Target, a head decoration protein from Neisseriales: MHAQLKTEGSYQPVALLSGDAASAHLKPVVVLAGQALSAGAVLGTITASKKVLLSLAAASDGSEKPDLILAHDVDASAGDTDALAYFTGPFNSQALTLGTGHSLASVFEPLRAKGIYLD

Starting binder, a nanobody: QVQLQESGGGLVQAGGSLRLSCAASGSTSGIIIMGWYRQAPGKEREQVAGIMVTGSTNYADSVKGRFTISRDNDTVYLQMNSLKPEDTAVYYCAAIALPRSPRGEIKEYWGQGTQVTVSS

The site spans strands and loops. The binder's CDR1 and CDR2 rest against target L53 and the loop from L56 to D61, while CDR3 meets target Q35 to S38, L54, L56, D73, S77 and T100. Numbering is sequential along each chain and follows no antibody scheme. All structures and binding outcomes here are computed predictions, with nothing measured. Each variant is made from, and compared with, the best design so far, called the incumbent.

Does the L98A variant hold on to the target more tightly?

Prediction: Seemingly not; its grip loosens. Binder L98, in CDR3, lies against target Q35, L54 and L56. With alanine the binder cannot be placed reliably, perhaps because nothing replaces the lost nonpolar contact.

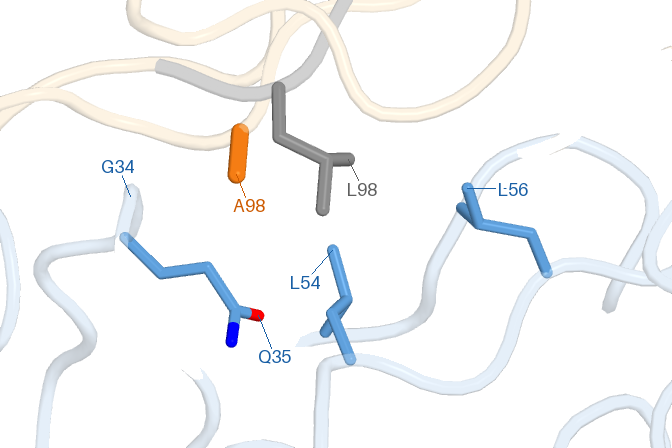
L98A, with the old side chain in gray, the new one in orange, and target G34, Q35, L54 and L56 in blue. These views use one predicted model apiece and draw its polar contacts as dashes; the text counts only contacts that most of the models share.

Is binding lost with L98I, S101K and P102L?

Prediction: Yes, binding declines. In the incumbent's CDR3, S101 grazes target A36 and P102 sits against A36 and D73. The variant removes proline's backbone constraint, adds a charge and moves the branch point at 98. Its position is uncertain, and no single substitution can be blamed.

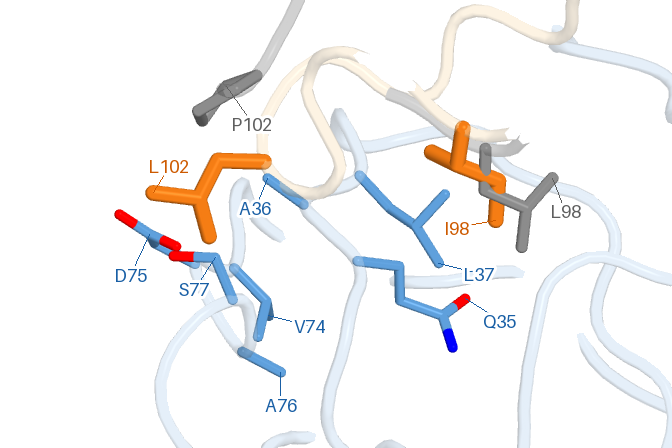
P102L and L98I, overlaid on the earlier pose, near target Q35 to L37 and V74 to S77.

Is the variant with I33T and R100I affinity-enhancing, affinity-reducing or neutral?

Prediction: Affinity-reducing. Binder I33, in CDR1, covers target L56, A58 and A59, and R100, in CDR3, hydrogen-bonds to the backbone of target S77. No dependable complex emerges. Threonine may be too polar for that patch, and an isoleucine side chain cannot hydrogen-bond.

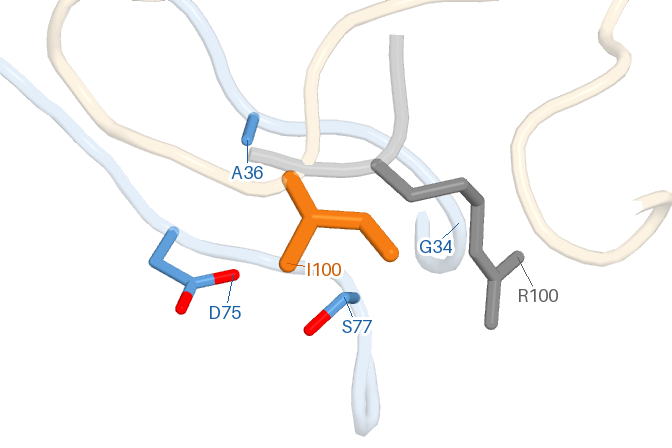
R100I beside target G34, A36, D75 and S77.

Do N58V, L98I and P102L make the association less stable?

Prediction: Yes, it becomes less stable. Binder N58, in CDR2, touches target S60, a polar neighbor that valine may suit poorly. The new contacts are unresolved. L98I and P102L have now lost together twice, but neither has been isolated.

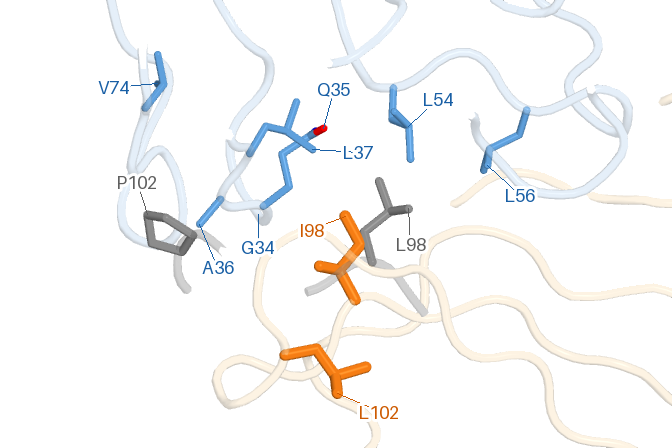
L98I and P102L, overlaid on the earlier pose, near target G34 to L37, L54, L56 and V74.

Do P102K, R103Y and E108L compromise binding?

Prediction: Yes, binding is compromised. In the incumbent's CDR3, P102 meets target A36 and D73, the R103 backbone hydrogen-bonds to target S38, and E108 meets target T100. All three substitutions alter charge, and without a trustworthy arrangement the cause stays open.

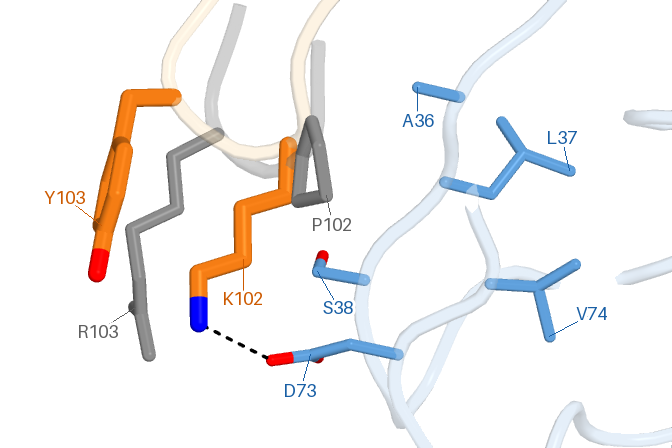
P102K and R103Y beside target A36, L37, S38, D73 and V74.

Does binding get worse or better with L98I, P102Q and R103H?

Prediction: Worse, most likely. The original CDR3 residues line target Q35, A36 and S38, and their replacements find no clear placement. Branching closer to the backbone at 98 or losing proline at 102 might reshape the loop.

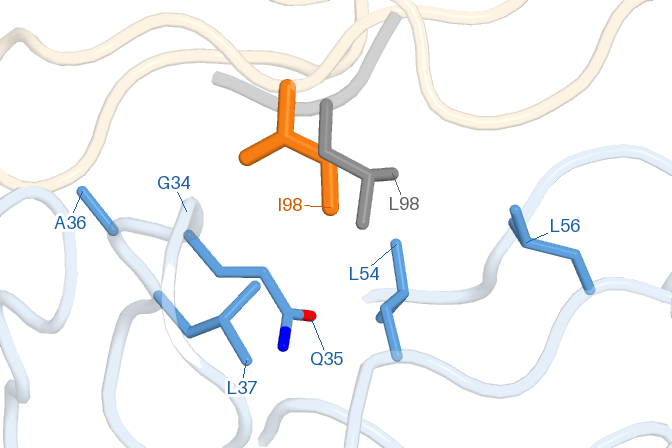
L98I beside target G34 to L37, L54 and L56.

Does the variant with I33F, T54D and I96T hold on more tightly?

Prediction: Seemingly not; its grip loosens, and its placement is doubtful. Phenylalanine may crowd target L56, A58 and A59. Binder T54, in CDR2, skims target L32 and D61, so aspartate could bring like charges together. Binder I96, in CDR3, leans on target T100, and threonine offers less surface there.

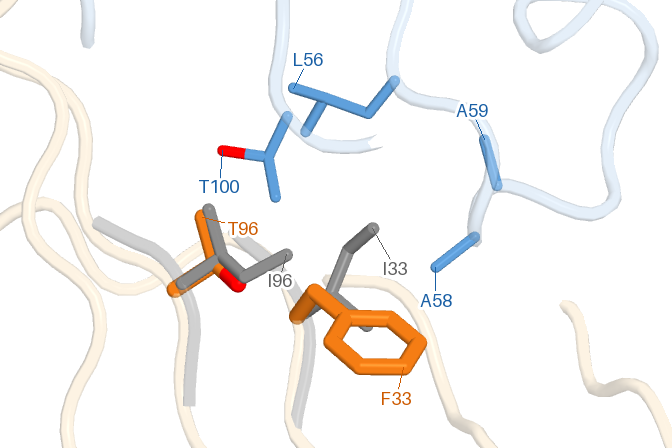
I33F and I96T, overlaid on the earlier pose, near target L56, A58, A59 and T100.

Is binding lost with L98A and I106S?

Prediction: No, it's gained, by a large margin, and this variant becomes the incumbent. In CDR3, I106 lay against target L54, whereas S106 hydrogen-bonds to both the backbone and side chain of target T100. Binder A98 keeps only target Q35, while P99 now reaches target L37 and L54. Binder I32 shifts from target L53 to L56, S56 eases off target D61, and R100 loses its bond to target S77.

Since L98A alone is unfavorable, I106S makes the difference, plausibly by anchoring the loop through its hydroxyl. Whether it needs A98 alongside it is untested.

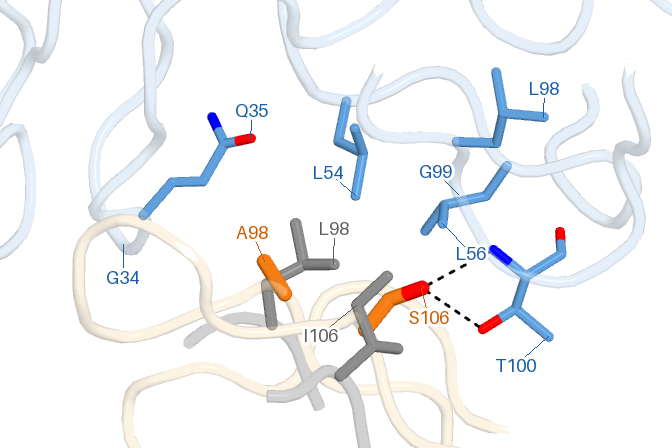
I106S and L98A beside target Q35, L54, L56 and L98 to T100.

Is the variant with I32V, S101V and S106G affinity-enhancing, affinity-reducing or neutral?

Prediction: Strongly affinity-reducing, with no reliable bound structure. Glycine removes the hydroxyl facing target T100, a plausible cause. However, the variant also shortens CDR1's I32, which touches target L56, and puts a branched residue near target A36.

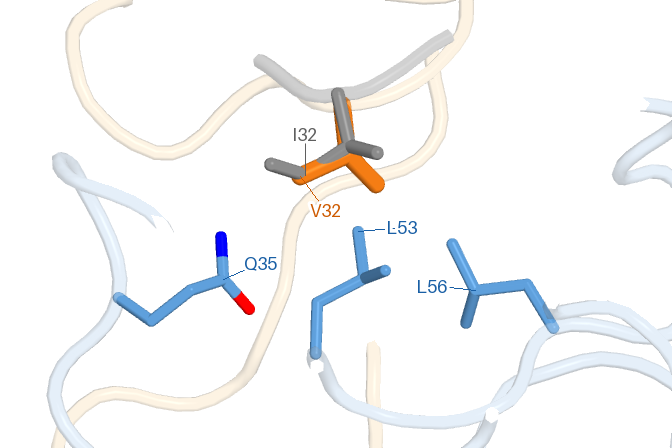
I32V beside target Q35, L53 and L56.

Does I96Y make the association less stable?

Prediction: No, stability is about the same, and the incumbent stays. Binder I96 contacts target L56 and T100, while tyrosine contacts A58 and T100. The ring appears to fit by trading one neighbor for another.

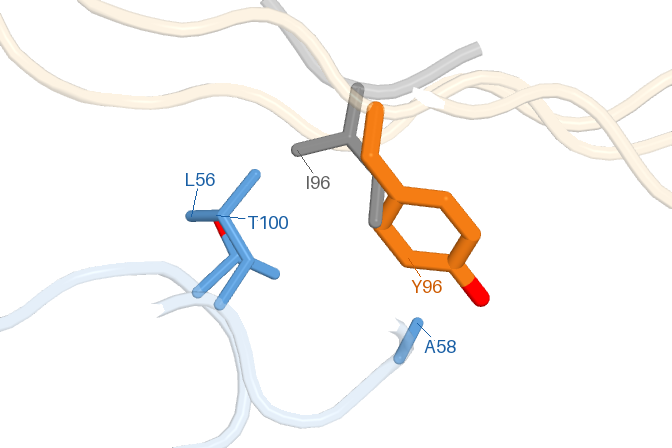
I96Y beside target L56, A58 and T100.

Does I33L compromise binding?

Prediction: Yes, severely. Binder I33 fits against target L56, A58 and A59, but leucine leaves the complex ill-defined. The two are equal in size and both nonpolar, so this patch seems sensitive to shape.

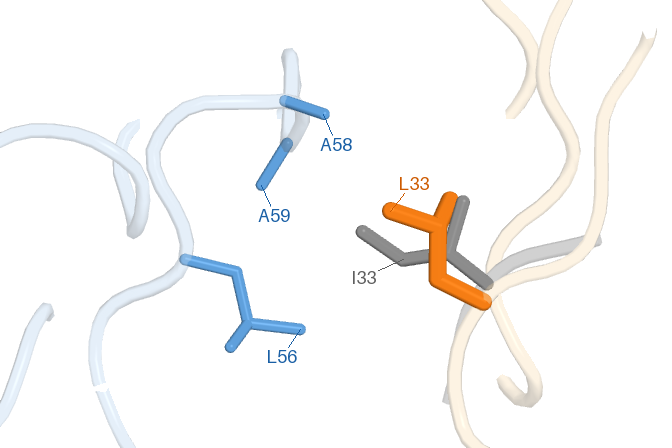
I33L beside target L56, A58 and A59.

Does binding get worse or better with K107Y?

Prediction: Worse, most likely. This CDR3 position only brushes target T100, as either lysine or tyrosine, so the contacts do not explain the decline.

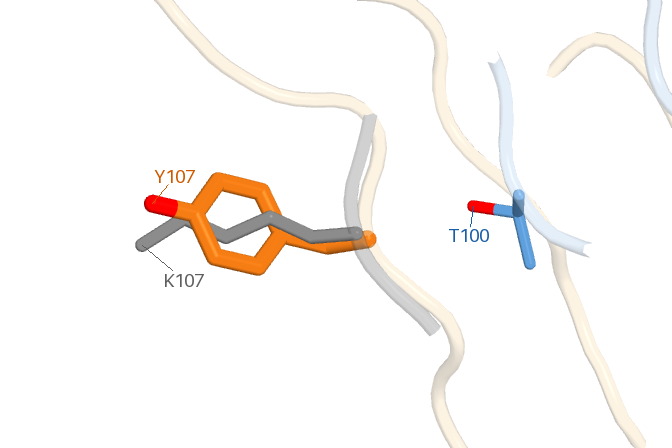
K107Y beside target T100.

Does the variant with I96Y, P102F and K107Y hold on more tightly?

Prediction: Seemingly yes, and all three substitutions join the incumbent. Binder P102 touched target S38 and D73, whereas F102 spreads over A36, L37, D73, V74 and D75. Y96 rests on target A58, and Y107 stays peripheral. The binder's R103 backbone picks up a hydrogen bond to target S38, while S106 loses its bond to the side chain of target T100.

Alone, I96Y is neutral and K107Y unfavorable. That points to the broad ring at 102, though P102F is not tried by itself.

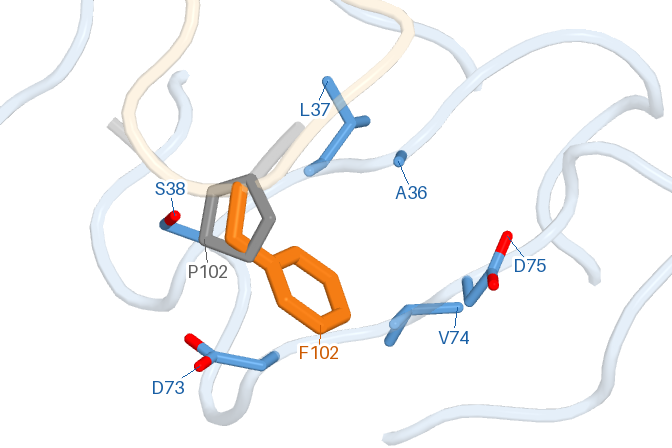
P102F beside target A36 to S38 and D73 to D75.

Is binding lost with S56R and Y107S?

Prediction: Yes, binding declines sharply. Binder S56, in CDR2, hardly reaches target D61, while arginine lies against it and hydrogen-bonds to the backbone of target S60. Position 107 stays marginal, and binder S106 and E108 gain contacts with target T100. These contacts look helpful and leave the loss unexplained.

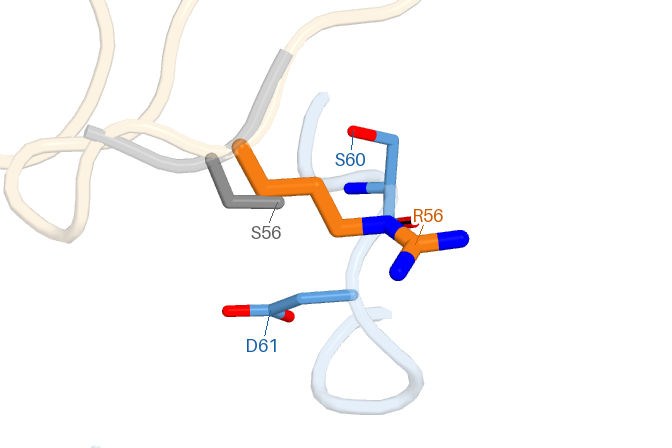
S56R beside target S60 and D61.

Is the S101K variant affinity-enhancing, affinity-reducing or neutral?

Prediction: Affinity-enhancing, and it becomes the incumbent. Serine and lysine both just graze target A36, so direct contact gives no explanation. The added positive charge might complement target D73 and D75 from a distance. S101K appeared earlier in a losing combination, a reminder that a group's outcome need not apply to each member.

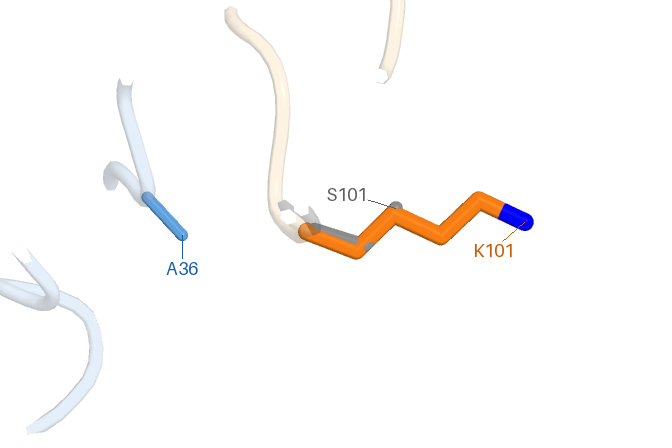
S101K beside target A36.

Do P99G and S106G make the association less stable?

Prediction: Yes, much less stable, with no settled binding position. Binder P99 makes a backbone-to-backbone hydrogen bond with target A36 and nestles against L37 and L54, while S106 bonds to the backbone of target T100. Two glycines strip away side chains and probably leave CDR3 more flexible, but their effects cannot be separated.

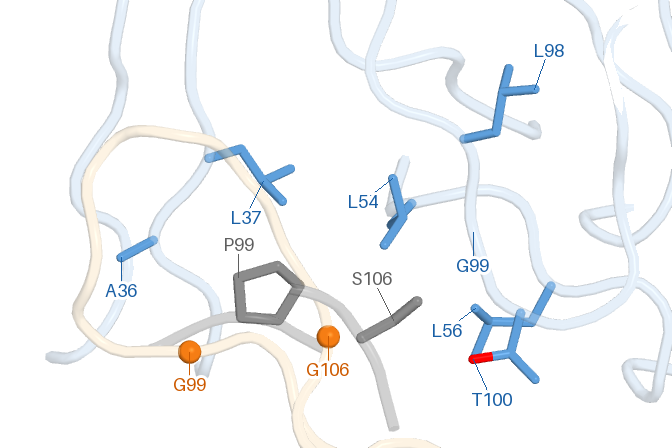
S106G and P99G beside target A36, L37, L54, L56 and L98 to T100.

Does F102L compromise binding?

Prediction: No, binding is intact and about equal, so the incumbent keeps F102. Leucine retains target A36, L37 and D73 but gives up V74 and D75, suggesting that those last contacts add little.

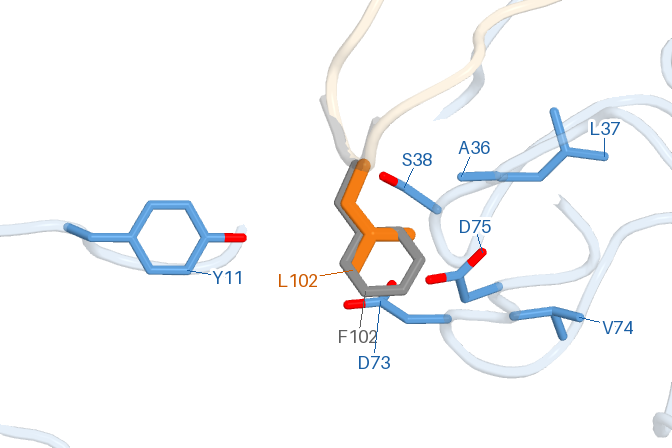
F102L beside target Y11, A36 to S38 and D73 to D75.

The best design overall carries I96Y, L98A, S101K, P102F, I106S and K107Y, and is predicted to bind far better than the start, with a confidently modelled interface.

Final sequence: QVQLQESGGGLVQAGGSLRLSCAASGSTSGIIIMGWYRQAPGKEREQVAGIMVTGSTNYADSVKGRFTISRDNDTVYLQMNSLKPEDTAVYYCAAYAAPRKFRGESYEYWGQGTQVTVSS

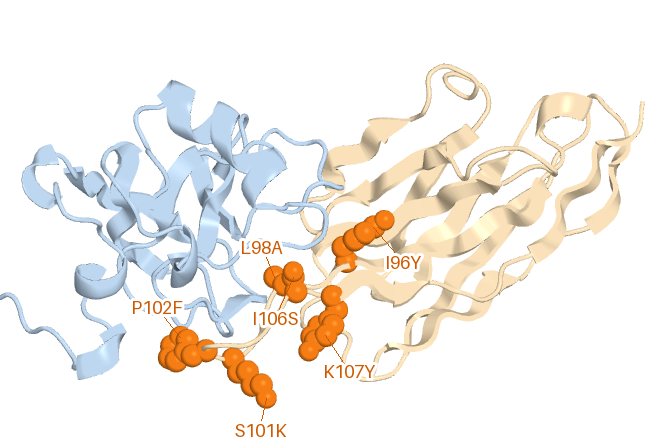
The whole final complex, with the target in pale blue, the binder in pale orange and the side chains that differ from the start as orange spheres.

What does this target want from a binder?

The predictions favor a CDR3 held along target Q35 to S38. Binder P99 pairs with the backbone of target A36, and a sizeable nonpolar residue at 102, phenylalanine or leucine, covers target A36, L37 and D73. Serine at 106 supplies a polar anchor at target T100, and alanine at 98 is favored only in its company. Lysine is preferred to serine at 101, while 96 accepts isoleucine or tyrosine. In CDR1, isoleucine at 33 suits target L56, A58 and A59, with I32 also on L56.

Polar contacts complete the final model. Binder R100 bonds to the backbones of target G34 and S77, and R103 bonds to target S38 and forms a salt bridge with D73. Binder N58 and E108 bond to target S60 and T100, respectively.

The predictions argue against replacing I33, even with leucine, and against L98A or K107Y alone. Glycine at 99 or 106 and arginine at 56 also look risky, although that evidence comes only from combined substitutions.